# Shaping a minibinder against a putative pre-16S rRNA nuclease

The surface this binder covers spans several strands, one face of a helix and nearby loops, mixing hydrophobic side chains with polar and charged ones. It belongs to a putative pre-16S rRNA nuclease from Betaproteobacteria. All structures here are computed, so every effect on binding is a prediction rather than a measurement.

Target sequence: MSTAAPLRRPRSFLAFDFGARRVGVAVGNTMLKQAQPLGTVSALGDARFAAIGRLVRAWQPDALVVGVPTHPDGAPHDNTRRALVFARQLHGRFKLPVHEVDERYTTAEALSQGASDVDAAAAALILEQYLRESS

Starting binder, 73 residues: QDEAEYRLFRRLLQKIAERAGLSVSDSTVRSRFRRYRDSGLSIHEYIKILIVSRLSSDSLDAKAELLEELQAQ

A model of the two together, with the target as the first chain:
């Protein structure tokens, strides 16, 4: 019989690569080193949050992660403010903790890796960065 | 209890494979069951991994609907 401590239930996450027209989505947990691209939400306005809500209900994450884009030198990106507003909307609508990740190259990195769903792949990279920094 | 858990896992794996247009051999089911057990995850957490990896081309809504269906098992 094992004498090891009981396994801790891993904490799970949905992560988002925010864009004005599309939001990439990924899923992961603290037990695994890699996140999985899940897909892309193309809806806008309230329909966008309804679609995300269906994902939250199905995947039952413990927290949400949002990438906040910055320029390579750390300066604010054009979408920085919009990403922060999006993070506040997620918190307000779903009442889950929302963690922000300062990211610089995830879309370009996803493209260089040949990802077929670049938005979802970027969200996976965002989540992997969060898991590395929060460990 | 392992036998009941194996049967549940087999049923869930077969449903996911069927949605992907695939069939699974008995040896594949046993191999995947061992990987699931070695993962340390609950069966409900493990099927999330399978849905995402096996149904990557399905819509977000299709994946969510299937996950909710399977978790009701």
């Amino acid at each position: 019989m094992s004498t090891a401590a009981p396994l801790r239930r891993p904490r799970s996450f949905l992560a988002f690569d925010f864009g004005a027209r599309r939001v990439g989505v990924a899923v992961g947990n603290t037990m695994l080193k890699q996140a999985q691209p899940l897909g892309t939400v193309s809806a806008l306005g309230d329909a966008r949050f309804a679609a995300i809500g269906r994902l939250v209900r199905a995947w039952q994450p413990d927290a949400l992660v949002v990438g906040v884009p910055t320029h390579p030198d750390g300066a604010p990106h054009d979408n920085t403010r919009r990403a922060l507003v999006f993070a506040r909307q997620l918190h307000g609508r779903f009442k889950l903790p929302v963690h922000e990740v300062d990211e610089r190259y995830t879309t370009a990195e996803a493209l260089s890796q040949g990802a077929s769903d670049v938005d979802a792949a970027a969200a996976a990279l965002i989540l992997e960065q969060y898991l590395r920094e929060s460990s | 209890q392992d036998e009941a858990e194996y049967r549940l896992f087999r049923r869930l794996l077969q449903k996911i494979a069927e949605r992907a247009g695939l069939s699974v051999s008995d040896s594949t089911v046993r191999s995947r069951f061992r990987r699931y057990r070695d993962s340390g995850l609950s069966i409900h957490e493990y099927i999330k991994i399978l849905i995402v990896s096996r149904l990557s081309s399905d819509s977000l809504d299709a994946k969510a609907e299937l996950l909710e269906e399977l978790q009701a098992q």

Each round makes two substitutions in the incumbent, the best binder so far.

## The binder's helices and the target's strands and helix

Round 1. What happens with Asp61→Glu and Ala64→Gln in the binder's fourth helix?

Prediction: Binding is far weaker, and no reliable bound arrangement emerges. Asp61 forms a salt bridge with target Arg54, while Ala64 grazes target Arg54, Leu55, Ala58 and Trp59. Glutamate keeps the charge, but glutamine may be too large for the space alanine occupies.

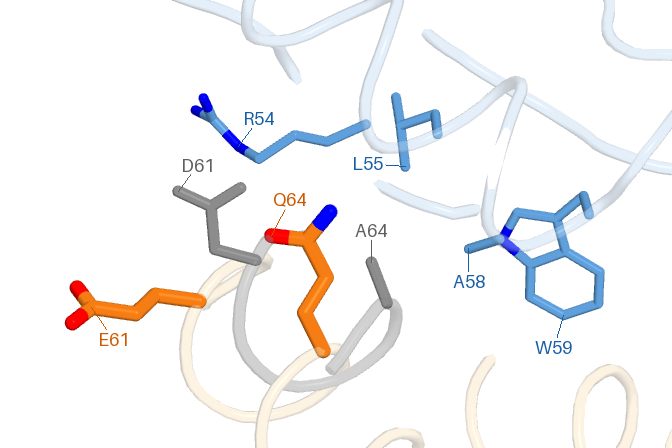
Asp61→Glu and Ala64→Gln by target Arg54, Leu55, Ala58 and Trp59, with old side chains gray, new ones orange and target residues blue. Throughout, dashed lines are the polar contacts of just the one model drawn; the discussion ignores those that don't recur across predictions.

Round 2. Do Gln14→Arg and Glu18→Ala, in the first helix, matter?

Prediction: Affinity is about unchanged, so the starting design stays. Neither position holds a lasting contact with the target before or after, which probably explains the tolerance.

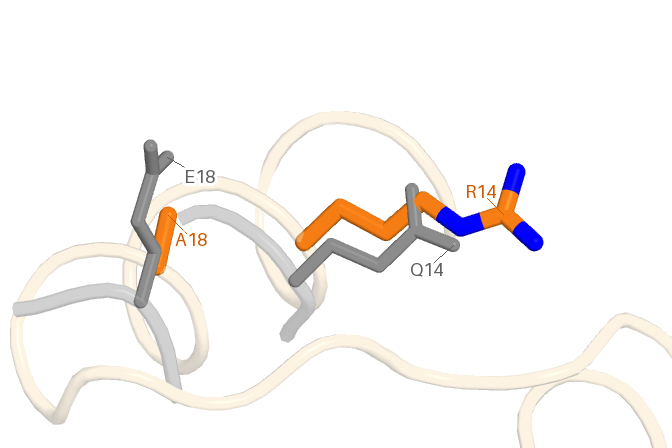
Gln14→Arg and Glu18→Ala, with no target residue near enough to draw.

Round 3. How does the fourth helix take Lys63→Ala with Gln71→Glu?

Prediction: The pair greatly destabilizes the complex, leaving its geometry uncertain. Lys63 hydrogen-bonds to the backbone of target Leu38, which alanine's side chain cannot do. Gln71 has no consistent partner, making the lysine the likelier loss.

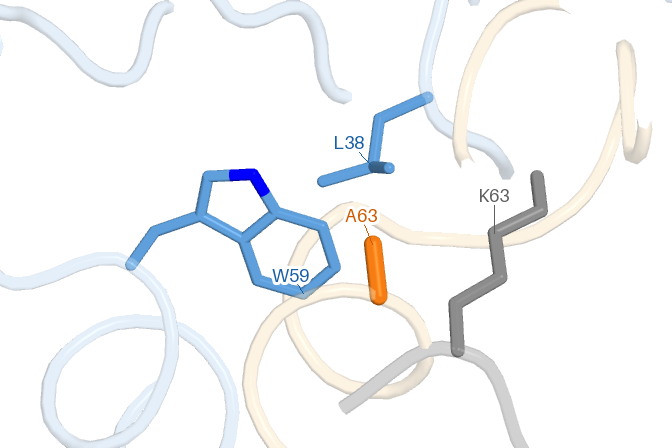
Lys63→Ala near target Leu38 and Trp59.

Round 4. What follows from Lys48→Ser in the third helix and Leu60→Pro in the fourth?

Prediction: The variant scores far below the incumbent and finds no dependable placement. Lys48 lies against target Trp59 and hydrogen-bonds to its backbone. Leu60 covers target Leu38, Gly39, Thr40, Val41 and Leu55. Both replacements are smaller, and proline can also distort a helix.

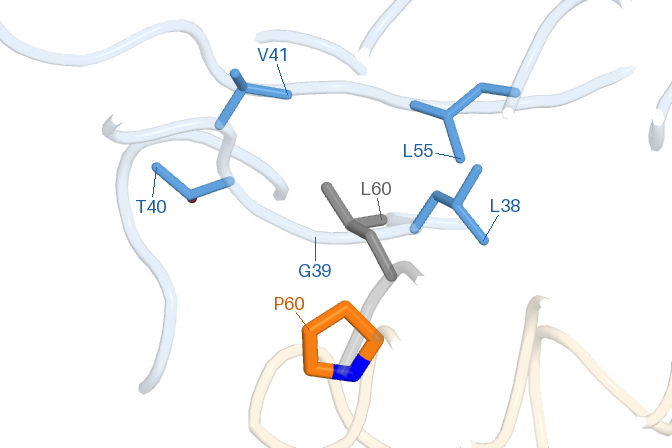
Leu60→Pro near target Leu38, Gly39, Thr40, Val41 and Leu55.

Round 5. What about Lys63→Tyr with Leu67→Val?

Prediction: Binding is much weaker, with no clear docked structure. A rigid ring may be unable to reproduce lysine's bond to the backbone of target Leu38. Leu67 rests on target Ala58 and Trp59, which the shorter valine may struggle to reach.

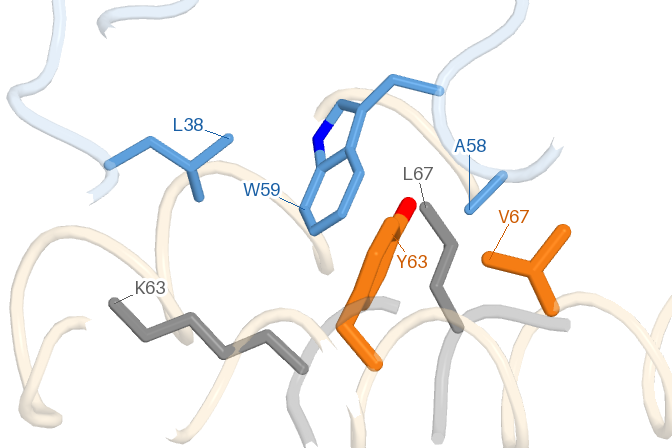
Lys63→Tyr and Leu67→Val near target Leu38, Ala58 and Trp59.

Round 6. How does Ala64→Gln fare alongside Gln71→Ile?

Prediction: Affinity is far lower, and the binder's position is unresolved. Gln71 has no steady contact to lose. Sharing Gln64 with round 1 strengthens the suspicion that it crowds the target helix around Leu55 and Ala58.

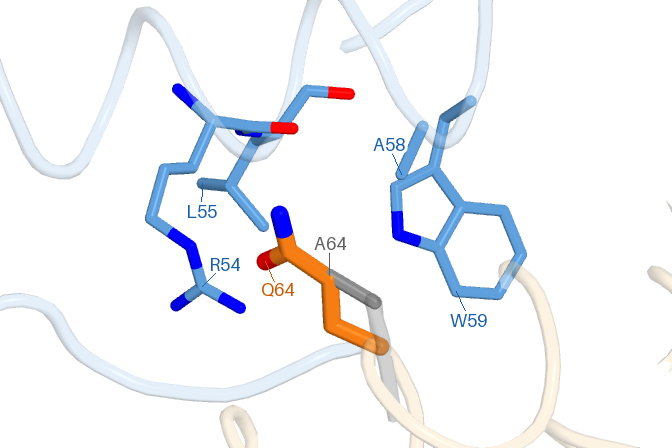
Ala64→Gln near target Arg54, Leu55, Ala58 and Trp59.

Round 7. What do Glu45→Gln and Leu60→Ala do?

Prediction: The modelled interaction gets much weaker and has no trustworthy geometry. Binder Glu45 only brushes target Ser12, whereas Leu60 bridges a target strand and helix. Trimming it to a methyl group probably leaves that largely hydrophobic patch uncovered.

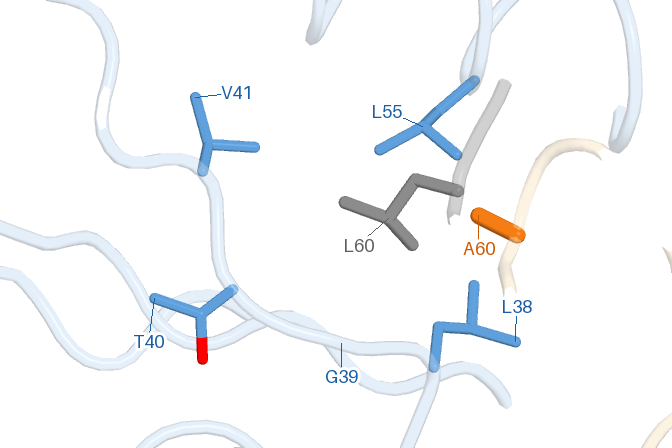
Leu60→Ala near target Leu38, Gly39, Thr40, Val41 and Leu55.

## The binder's loop and the target around Gln36

Round 8. What comes of Leu41→Met in a binder loop and Ser53→Lys in the third helix?

Prediction: The variant scores above the starting design and becomes the incumbent. Leu41 touches target Met31, and the flexible methionine reaches target Leu32 as well. Lys53 lies against target Gln36, which serine hardly met. Either added contact may outweigh the loss of binder Ile49's backbone hydrogen bond to Gln36.

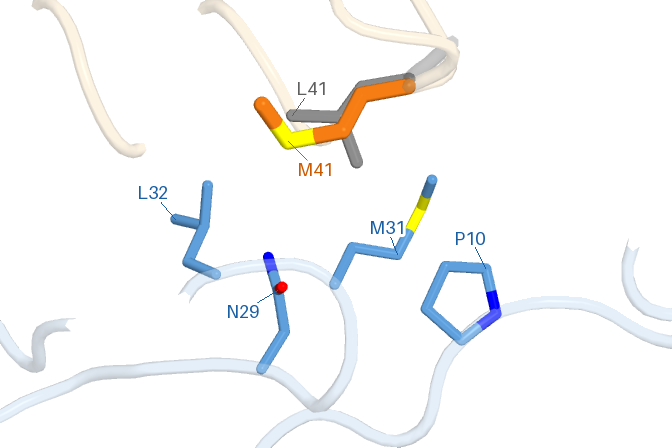
Leu41→Met near target Pro10, Asn29, Met31 and Leu32.

Round 9. With Met41 and Lys53 in place, what do Val52→Ala and Gln71→Arg bring?

Prediction: Binding is stronger, and both substitutions are carried forward. Ala52 keeps valine's contact with target Gln36 but gives up target Trp59. Where glutamine had no steady partner, Arg71 hydrogen-bonds to the backbone of target Ala58 and both bonds to and rests against target Gln60. Binder Glu45 also gains a hydrogen bond and packing with target Asn29, and Lys48 a bond to target Ser12. Arginine's reach, a closer fit allowed by alanine, or both could be responsible.

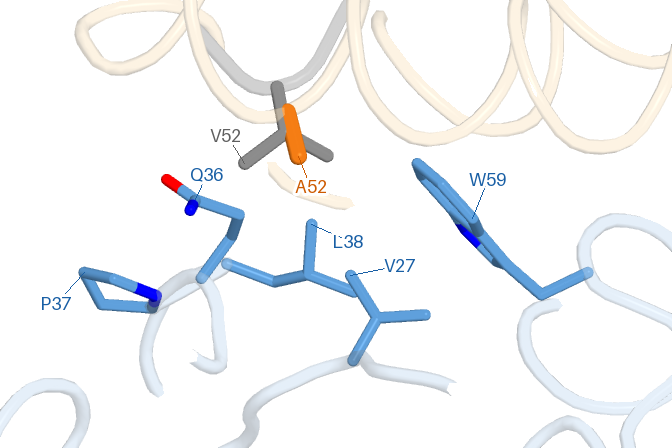
Val52→Ala near target Val27, Gln36, Pro37, Leu38 and Trp59.

Round 10. How does this incumbent respond to Ser42→Pro in the loop, with Asp61→Glu?

Prediction: Affinity is roughly level, and neither substitution is kept. Pro42 meets target Pro10, where serine had no regular contact. Glu61 trades the salt bridge with target Arg54 for a glancing touch, and binder Glu45 leaves target Asn29. Gains and losses may cancel, and glutamate's tolerance here points again to Gln64 in round 1.

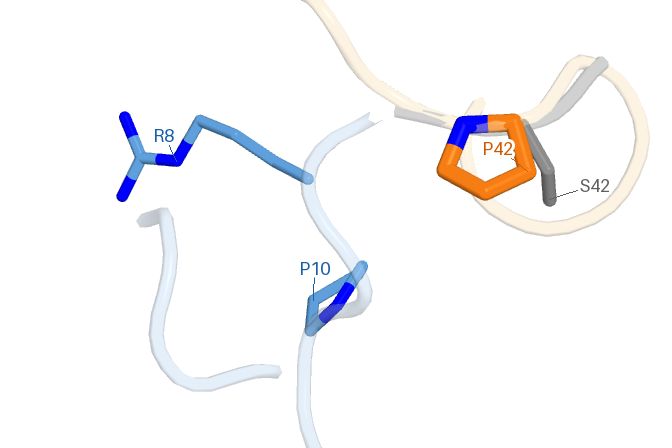
Ser42→Pro near target Arg8 and Pro10.

## Around target Leu38, Arg57 and Trp59

Round 11. What is the effect of Leu60→Val with Glu68→Arg?

Prediction: The complex is greatly destabilized. Val60 still touches target Leu38, Gly39 and Leu55 but no longer Thr40 or Val41. Arg68 stays against target Ala58, yet replaces the salt bridge to target Arg57 with neighbouring positive charges. Thinner packing and repulsion may both contribute.

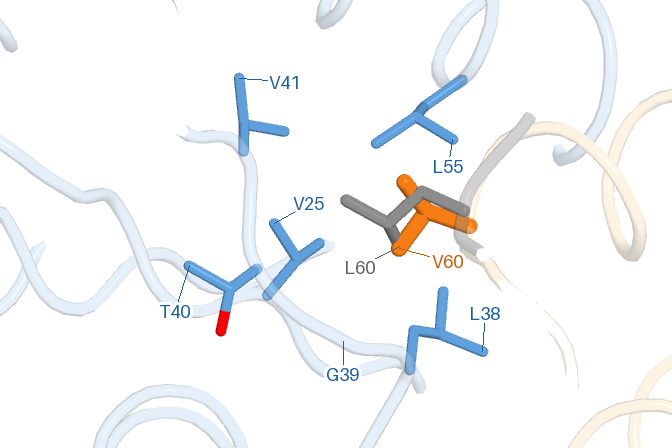
Leu60→Val near target Val25, Leu38, Gly39, Thr40, Val41 and Leu55.

Round 12. Where do Lys53→Arg and Lys63→Glu lead?

Prediction: The variant scores far below the incumbent, without a credible bound structure. Arginine keeps the length and charge that Lys53 brings to target Gln36. Glutamate is the sharper change: Lys63 both leans on target Leu38 and bonds to its backbone, and a carboxylate cannot donate that hydrogen bond.

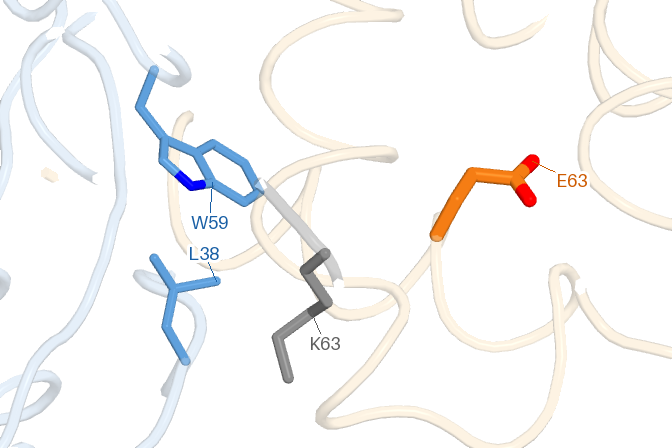
Lys63→Glu near target Leu38 and Trp59.

Round 13. What happens with Lys48→Phe and Ala52→Ile, both in the third helix?

Prediction: Binding is much weaker. Phe48 touches target Leu38, Ala58 and Trp59 but lacks lysine's hydrogen bonds to Ser12 and Trp59. Ile52 contacts target Leu38 in place of Gln36. Binder Glu45 shifts from target Asn29 to Trp59, which binder Ile51 no longer touches. Despite new contacts from the binder's loop, the added bulk appears to push the helix into a poorer fit.

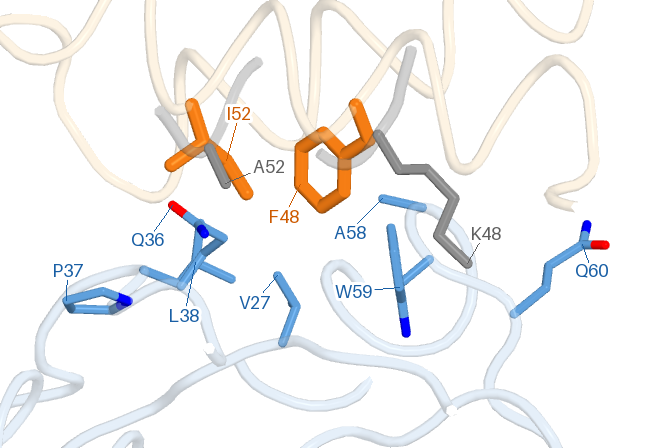
Lys48→Phe and Ala52→Ile near target Gln36, Leu38, Ala58 and Trp59.

Round 14. How do Ile51→Lys and Lys63→Phe fare?

Prediction: Affinity is far lower, and no convincing complex forms. Ile51 offers target Trp59 a hydrophobic surface, which the substitution replaces with a charged side chain. Phenylalanine's ring cannot supply Lys63's hydrogen bond to target Leu38. Either could be costly.

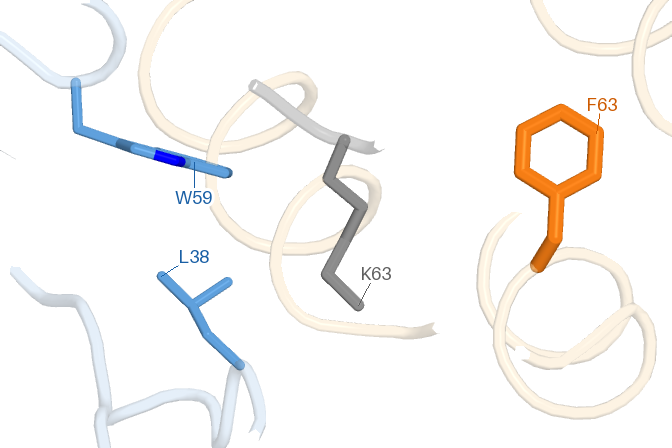
Lys63→Phe near target Leu38 and Trp59.

Round 15. What results from Lys48→Leu with Asp61→Gln?

Prediction: The modelled interaction gets much weaker. Leu48 remains against target Trp59 but makes neither of lysine's hydrogen bonds. Gln61 reduces the salt bridge with target Arg54 to a hydrogen bond. Binder Glu45 loses target Asn29, and Lys63 its packing against target Leu38. Round 10 tolerated losing that salt bridge, so Leu48 is the likelier cause.

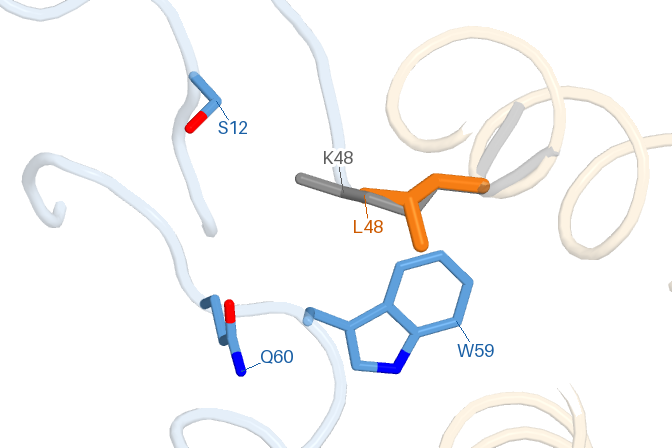
Lys48→Leu near target Ser12, Trp59 and Gln60.

Round 16. What do Ile49→Leu and Leu60→Tyr change?

Prediction: The pair strongly destabilizes the complex. Leu49 preserves isoleucine's contact with target Leu32. Tyr60 keeps target Thr40, Val41 and Leu55 and adds Ala51, but abandons Leu38 and Gly39. Binder Lys48 also loses its bond to target Ser12, and Lys63 its packing on Leu38. The ring seems too large to sit where leucine does.

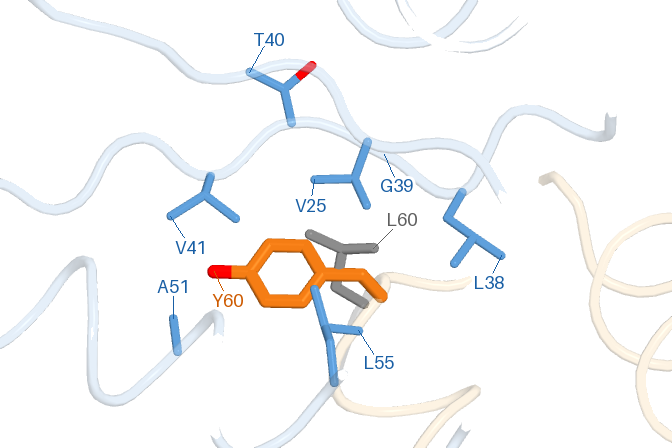
Leu60→Tyr near target Leu38, Gly39, Thr40, Val41, Ala51 and Leu55.

Round 17. What about Lys48→Leu combined with Ala52→Gln?

Prediction: Binding is far weaker, and the binder has no well-defined position. Leucine's side chain cannot hydrogen-bond to target Ser12 or Trp59, and glutamine may crowd the space beside target Gln36, as isoleucine seemed to.

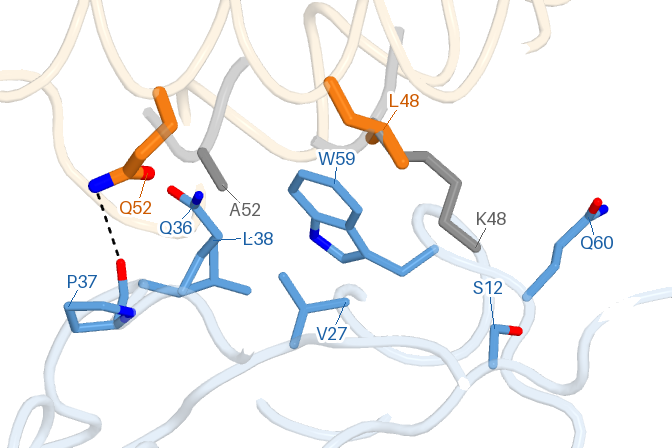
Lys48→Leu and Ala52→Gln near target Ser12, Gln36, Leu38 and Trp59.

Round 18. How does the binder take Lys48→Thr with Glu68→Leu?

Prediction: The variant scores about level with the incumbent, which stays. Thr48 loses target Ser12 but rests on Trp59 and hydrogen-bonds to it through the binder's backbone. Leu68 retains target Ala58 without the salt bridge to Arg57. Binder Glu45 swaps target Asn29 for a salt bridge with Arg11, Gly40's backbone also bonds to Arg11, and Ile49 reaches target Val27, while Ile51 leaves Trp59. These new contacts may offset the losses.

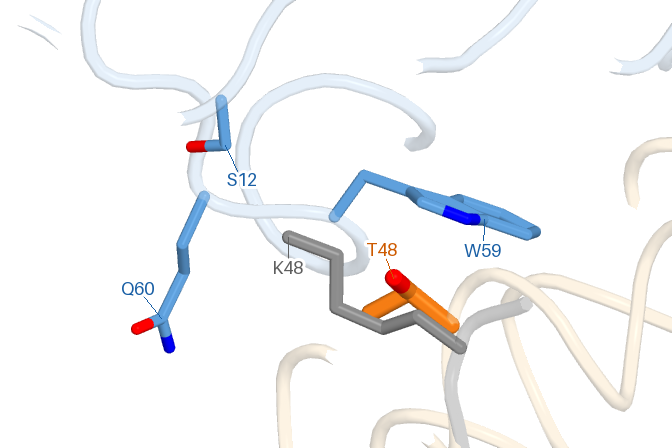
Lys48→Thr near target Ser12, Trp59 and Gln60.

## The whole interface

The best design comes from round 9 and carries Leu41→Met, Val52→Ala, Ser53→Lys and Gln71→Arg. Its interface is modelled with confidence, and its predicted binding is far stronger than the starting design's.

Final binder: QDEAEYRLFRRLLQKIAERAGLSVSDSTVRSRFRRYRDSGMSIHEYIKILIAKRLSSDSLDAKAELLEELRAQ

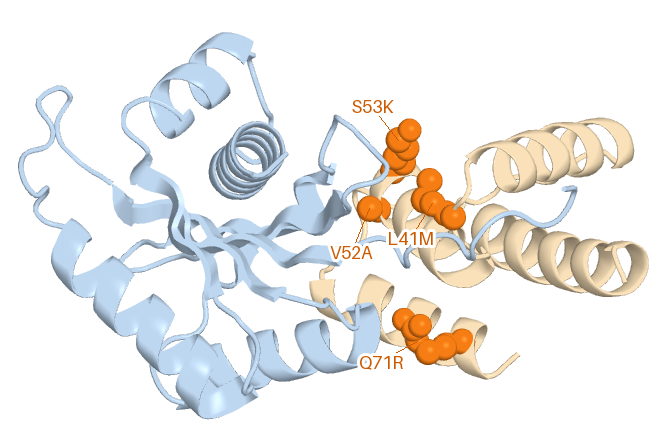
The final complex, with the target pale blue, the binder pale orange and side chains that differ from the start as orange spheres.

Because substitutions come in pairs, each position's role is an inference. The predictions favor leucine at binder position 60, spanning the target's Leu38 to Val41 strand and Leu55, and lysine at 63, bonding to the Leu38 backbone. Every variant replacing either scores far lower. They also favor small residues at 52 and 64, with Ile51 and Leu67 kept against target Trp59.

Binder position 48 appears to need a hydrogen bond with Trp59 as well as packing. Lysine provides both, threonine is tolerated alongside Leu68, and variants with serine, leucine or phenylalanine fare poorly. At the edges, the predictions favor long side chains: Met41 on target Met31 and Leu32, Lys53 on target Gln36, and Arg71 bonding to target Ala58 and Gln60.

The salt bridges from binder Asp61 and Glu68 to target Arg54 and Arg57 each seem dispensable when other contacts compensate. What the predictions discourage is a positive charge facing Arg57, extra bulk at 52 or 64, and side chains either smaller or larger than leucine at 60.